# Designing a minibinder against a DUF736 protein

The target is a DUF736 domain-containing protein from Rhodospirillales.

Target sequence: MTRQGKEPVIMKTNRLIIGADGNGEGNYTSLRQSITFLFEKNPDHKATDSNSPSHLVHLKGNGGAFEAGAAWTKTVQEGPNRGAKFFSFSVDDPSFDTPLNLTAFVLVKAKDKDDCTEYEVVWRRPRRDAA

Starting binder sequence: NMSEQEEIEKFYQELMKKYGKKVEELMEAYKKGKISKRELGMEIAKLLLSEEEQKEFEEEALFRIDFMEDAEDAVFMAADGAYRILKKRQ

Predicted complex (target, then binder):
Amino acid sequence: MTRQGKEPVIMKTNRLIIGADGNGEGNYTSLRQSITFLFEKNPDHKATDSNSPSHLVHLKGNGGAFEAGAAWTKTVQEGPNRGAKFFSFSVDDPSFDTPLNLTAFVLVKAKDKDDCTEYEVVWRRPRRDAA
Amino acid sequence: NMSEQEEIEKFYQELMKKYGKKVEELMEAYKKGKISKRELGMEIAKLLLSEEEQKEFEEEALFRIDFMEDAEDAVFMAADGAYRILKKRQ
């Protein structure tokens, strides 16, 4: 039985849902930040270019959604989940002290091509390469 | 909500305060190819969890390590997994 259509969707914290069309919505909440973001498929994506993002990432605010970053599809390189896809993405806004860098990895795979995939969203710590 | 993410961060900081030197050694071993990313995660779990809890970590939480791109993220994710197991058992 599908859900009746007018109720607000309440997403669990720190989740991204990607639908069958490849677009998605997610959120991230930390001590100081709570954001809602949208993944829009990048129509110009070139899979052979490692600098080509798979999605454009928009932040939702009071005045609507605004493009604030990009996401790259990555592939797990080792372990039992080798070959699985995940996202590395970042968003920035004048209200942020620094860009927010996030990873989204699969919690619940779509059961078929018409279903959604649910991801957990986690923060990537900045690297201390010079310090 | 705010308290859960704050609790996870505090737990991670306690790991680094208490075991930081060991954690750095384990990350270096991973970076040098001496241990796998899952082995790194499991070694972190061993610092934090009883044997029974380690089995639960291996079955329920360890898979998250596969998705971490570097040692630092893998360590944080291992701490996150350990925290959730300990909290569930309280």

Every structure and outcome here is a computed prediction, and no binding has been measured.

## Around the target's strands

Does F67L, which changes a binder ring lying against target V76, N81, A84, F86 and F105, make binding tighter or looser? Far looser, the prediction says, and the variant has no reliable placement. Leucine is still hydrophobic, but probably cannot cover this broad patch as a ring does.

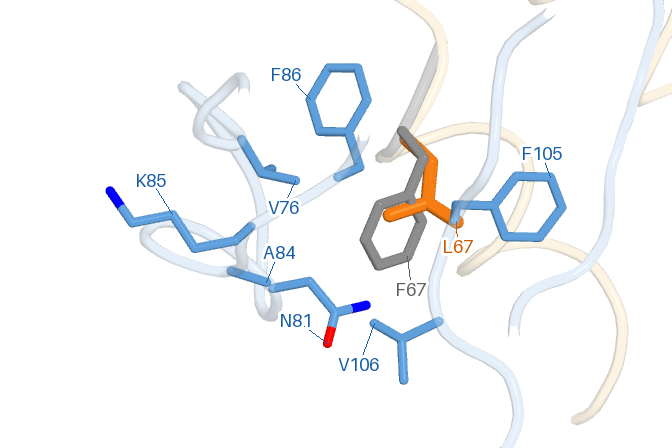
F67L near target V76, N81, F86 and F105, with the old side chain gray, the new one orange and target residues blue. Each close-up shows one of several predicted models, with close polar atoms joined by dashes; some don't hold up in repeat predictions, and the text doesn't count them.

What are E6Y, S36Q and F67K likely to do, when E6 rests on target L31, S36 grazes target E78 and F67 covers that same patch? They are predicted to diminish binding greatly, leaving the pose uncertain. Burying lysine's charge is a plausible cause, though the other changes may contribute.

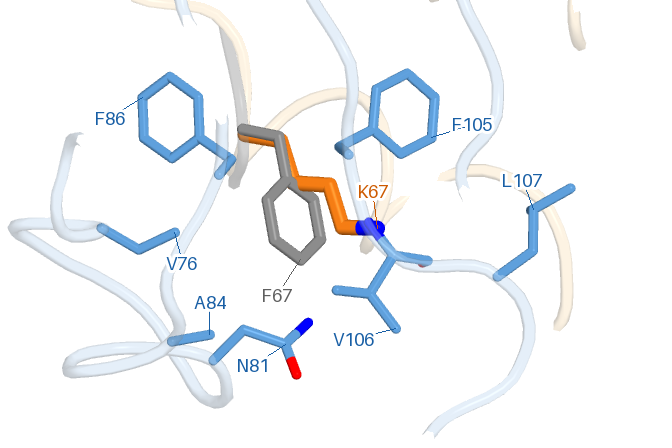
F67K among target V76, F86 and F105.

What is the expected outcome of A29Q, at a position without lasting target contact, and M77R, where methionine leans on target F105 and V122? Binding is predicted to stay about the same, so neither change is kept. R77 still meets target V122 and hydrogen-bonds to the backbone of target W123, while binder D73 pairs with target R124. Lost packing, notably on target F105, may offset these gains.

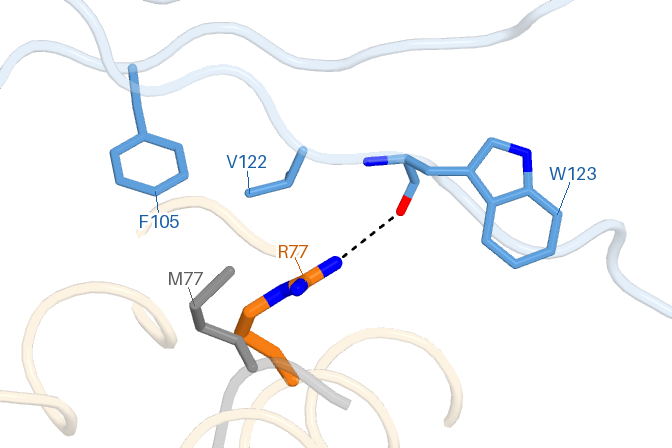
M77R beside target F105, V122 and W123.

Is binding tighter or looser with Q5V and D70P, given that Q5 brushes target N14, Y28, T29 and S30, and D70 forms a salt bridge with target R127? Much looser as modelled, with no dependable pose. Proline removes the charge and may distort the binder's loop, but its effect cannot be separated from valine's.

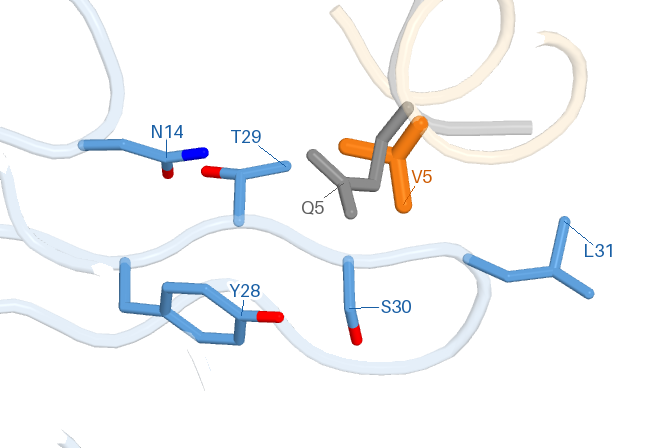
Q5V near target N14, Y28, T29 and S30.

What is M77R, again replacing the methionine on target F105 and V122, likely to do alongside E24D, whose glutamate has no steady partner? The pair is predicted to enhance binding, and this variant becomes the working design. D24 forms a salt bridge with target R128, and R77 again bonds to the backbone of target W123. Since M77R brings no gain with A29Q, the new bridge may make the difference, alone or together with the arginine.

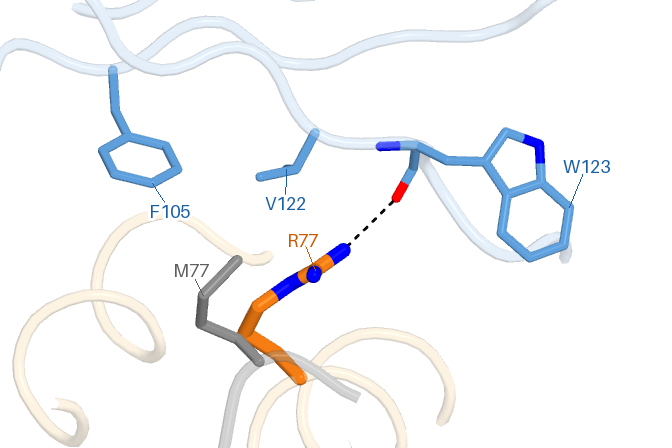
M77R with target F105, V122 and W123.

What outcome is expected from M68L, F76V and R77L, where M68 skims target T103, F105 and V122, F76 lies on target W123 and R125, and R77 holds target V122 and W123? Greatly diminished binding is predicted, and no clear pose emerges. Losing both an aromatic surface and a side chain that donates hydrogen bonds may loosen the hold on this strand.

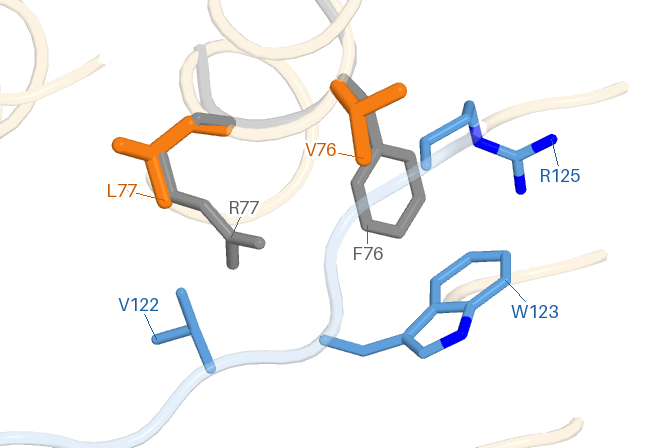
F76V and R77L beside target V122, W123 and R125.

Do F67N and R77A, replacing the ring on target F86 and F105 and the arginine on target V122 and W123, tighten or loosen binding? They loosen it severely in the prediction, which cannot place the binder reliably. Both side chains shrink, probably leaving hydrophobic target surface uncovered.

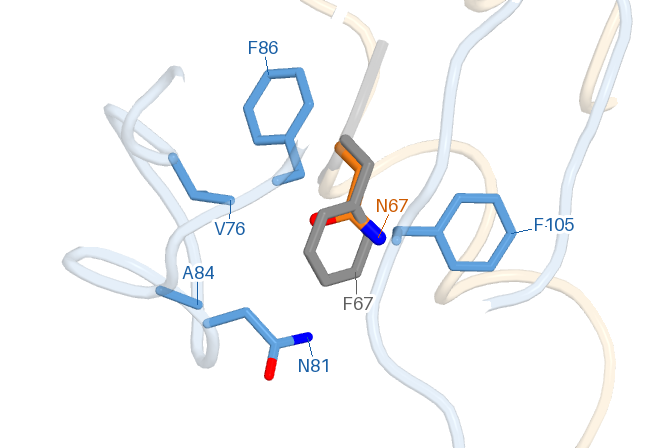
F67N among target V76, N81, F86 and F105.

## Target E120 and the arginine-rich tail

What are R64K and R77Y likely to do, when R64 rests on target F105 and pairs with target E120, and R77 meets target V122 and W123? They are predicted to diminish binding. Both replacements keep those partners, so local contacts explain little. Elsewhere, binder D73 gains a salt bridge to target R127, but binder S3 leaves target L31 and binder D24 loses target R128, which may matter more.

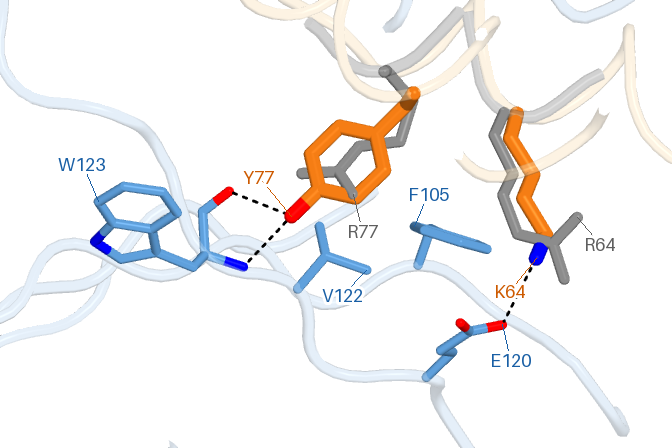
R64K and R77Y near target F105, E120, V122 and W123.

What should we expect from R64M, at that same site on target F105 and E120, with E72N, whose glutamate pairs with target R128? Predicted binding falls sharply. M64 keeps the packing without the salt bridge, N72 only grazes target R127, and binder D73 loses its bond to the backbone of target R125. Removing charge pairs at both sites is the likely cost.

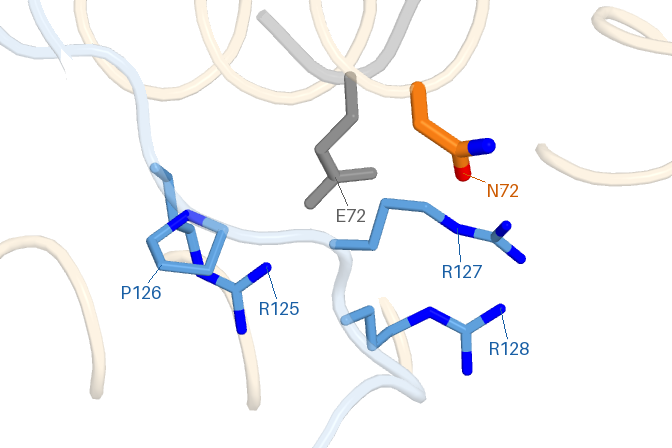
E72N beside target R125, P126, R127 and R128.

## Around target K74, E78 and N81

Is the hold tighter or looser with S36T, K37R and E69F, where S36 brushes target E78, K37 hydrogen-bonds to it through the binder's backbone, and E69 meets target K74 and F86? Far looser by prediction, with no trustworthy pose. Phenylalanine cannot keep glutamate's salt bridge to target K74, which is one possible reason.

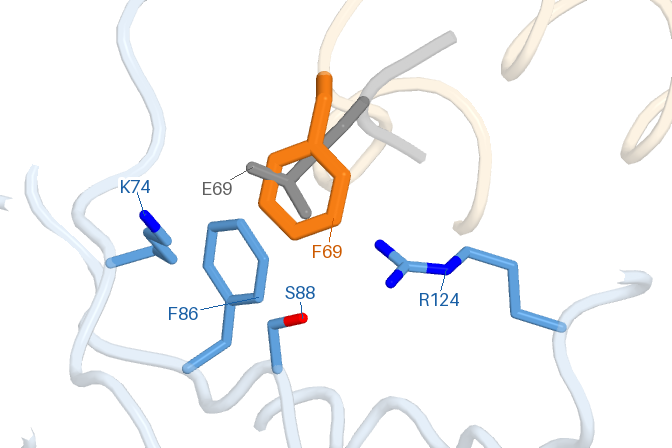
E69F near target K74, F86 and S88.

What are D24E, D66Q and D73E likely to do, when these aspartates respectively pair with target R128, hydrogen-bond to target N81 and bond to the backbone of target R125? They are expected to diminish binding heavily, and the pose is unresolved. Each side chain grows longer, perhaps misplacing closely fitted polar groups.

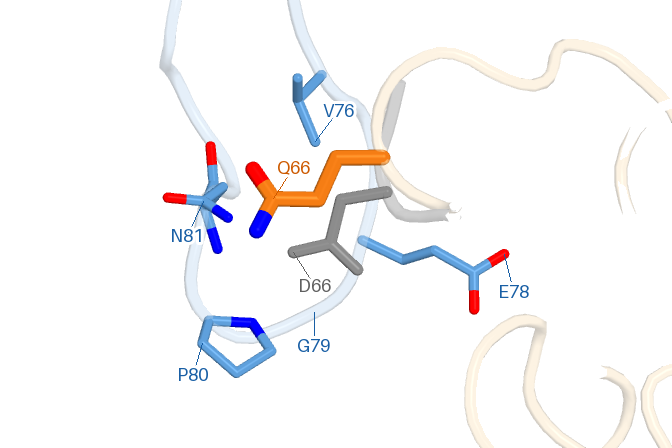
D66Q beside target E78, G79, P80 and N81.

What is the expected outcome of S3N and D66L, given that S3 touches target L31 and D66 bonds to both the backbone and side chain of target N81? Modelled binding is much weaker, without a settled pose. Leucine's side chain cannot make those hydrogen bonds, a likely cost, although S3N is not tested alone.

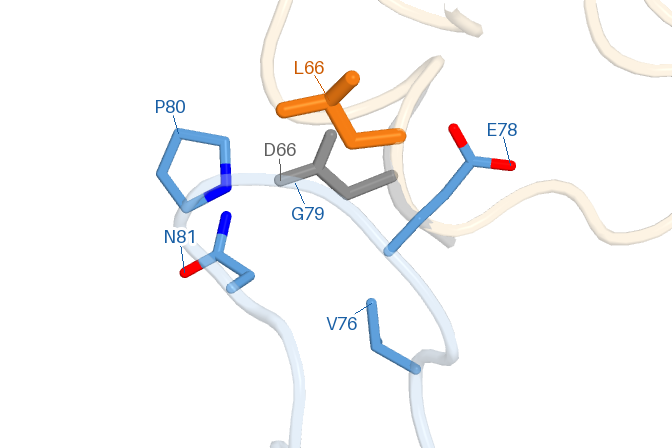
D66L near target V76, P80 and N81.

Do S3E, F63Y and R77A give tighter or looser binding, when S3 contacts target L31, F63 lies on target F105 and L107, and R77 holds target V122 and W123? Much looser binding is computed, and placement is uncertain. Alanine gives up arginine's reach, and tyrosine's hydroxyl may suit its nonpolar neighbours poorly, but no single cause is isolated.

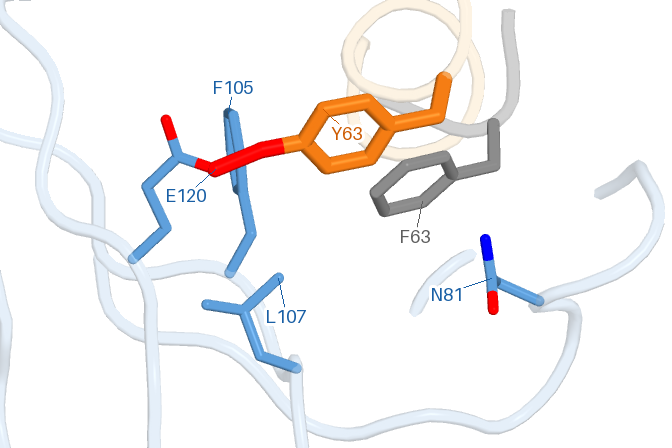
F63Y among target N81, F105, L107 and E120.

## The binder's helices and the target's loops

What is G41A likely to do, at a site in the binder's second helix with no lasting target contact? It is predicted to enhance binding and joins the working design. A41 has no steady partner either, and binder S3 and E69 lose some packing, so contacts do not explain the gain. Alanine favors helices more than glycine does and may steady this one, which presents binder K37 and R38 to the target.

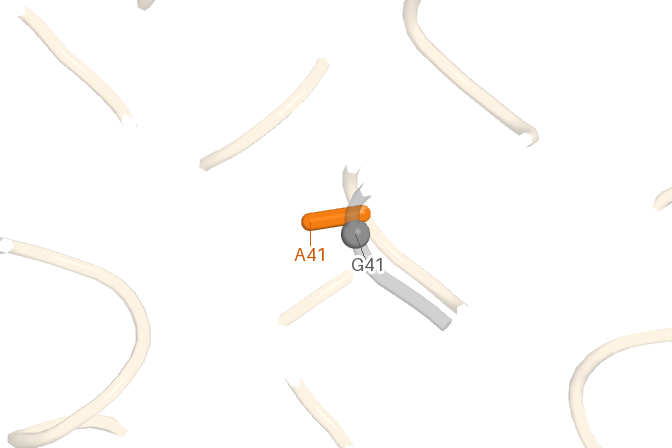
G41A in the binder, with no target residue close enough to draw.

What outcome should Q5M, E60K and A71P have, when Q5 rests on target S30 and the others have no steady target contact? Improved binding is predicted, and all three are carried forward. M5 only skims target Y28 and S30, while K60 and P71 still lack partners. Binder E72 gains a bond to the backbone of target R128, and binder E69 packs against target K74 again. Proline may set the start of the binder's fourth helix, though the credit cannot be divided.

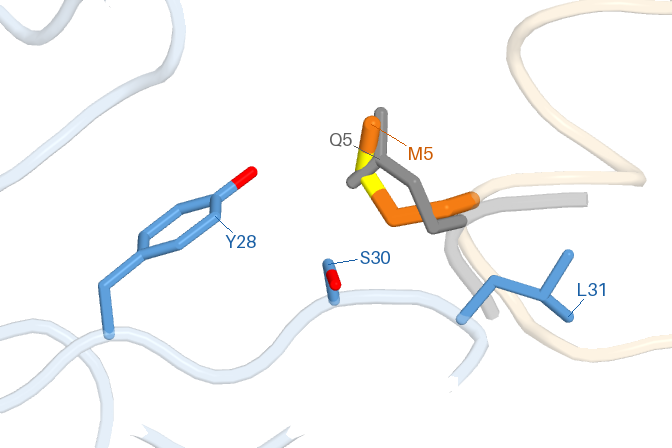
Q5M beside target Y28, S30 and L31.

Does D73E bind more tightly or more loosely than the working design, whose aspartate lies against target R124 and bonds to the backbone of target R125? Far more loosely, as modelled. E73 keeps the packing but loses the hydrogen bond, and contacts gained by binder F63 and E72 do not compensate. With charge unchanged, side-chain length appears decisive.

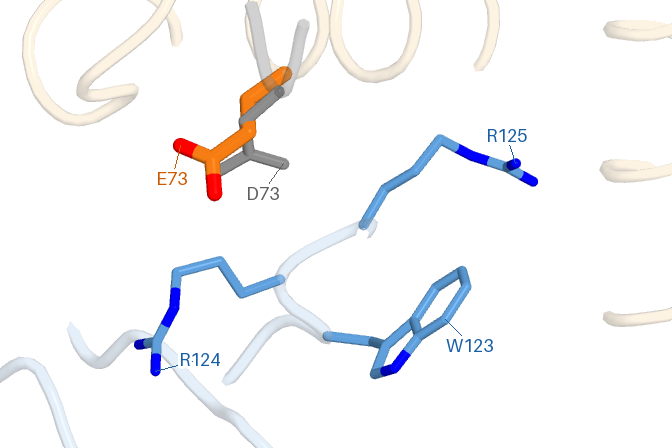
D73E beside target W123, R124 and R125.

What are D66Y and D70E likely to do, with D66 bonded to target N81 and D70 resting on target R127? They are predicted to diminish binding greatly, leaving no credible pose. Tyrosine may be too bulky for the aspartate's place, and the longer glutamate could add strain.

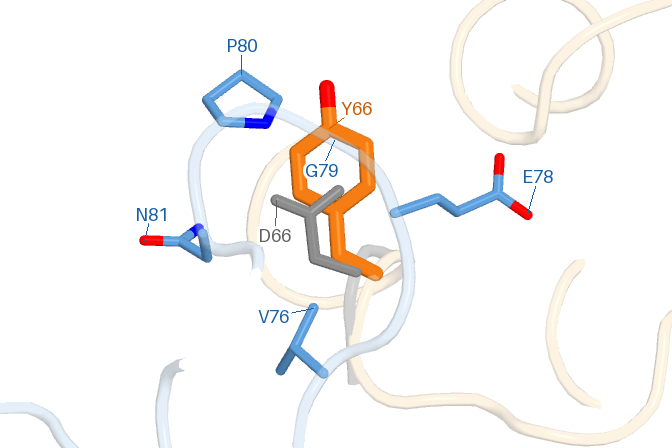
D66Y near target E78, G79, P80 and N81.

What is the expected outcome of S3Y, where serine now only brushes target L31, with D66S, at the position bonded to target N81? Predicted binding drops steeply, and the pose is again uncertain. S66 is polar but probably too short to reproduce aspartate's bonds, though Y3 may also interfere.

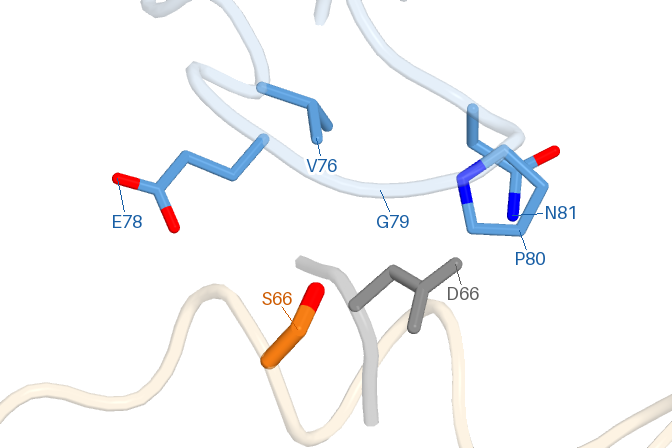
D66S beside target V76, P80 and N81.

## The whole interface

The best design carries Q5M, E24D, G41A, E60K, A71P and M77R. It is predicted to bind far better than the starting design, with a confidently modelled interface.

Final binder sequence: NMSEMEEIEKFYQELMKKYGKKVDELMEAYKKGKISKRELAMEIAKLLLSEEEQKEFEEKALFRIDFMEDPEDAVFRAADGAYRILKKRQ

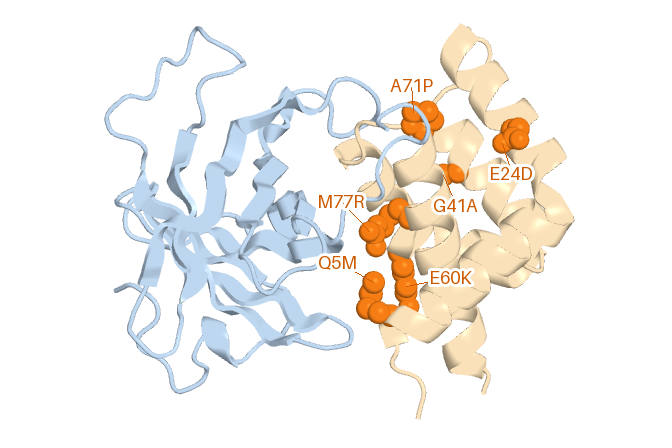
The final complex, with the target pale blue, the binder pale orange and side chains that differ from the start as orange spheres.

The predictions favor phenylalanine at binder position 67, spread across target V76, F86 and F105, and aspartate at binder position 73, bonded to the backbone of target R125. Even a conservative single change at either site is very costly.

Evidence from combined changes is less direct. It favors keeping binder D66 against target N81, R77 against target V122 and W123, and the rings of binder F63 and F76. It also favors complementary charges: binder D24 with target R128, binder R64 with target E120, binder E69 with target K74, and acidic binder residues 70 and 72 beside the target's arginine-rich tail. Away from the contacts, alanine is preferred to glycine at binder position 41.

On these predictions, avoid shrinking the aromatic contacts, removing charge partners or lengthening the aspartates that bond to the target's backbone.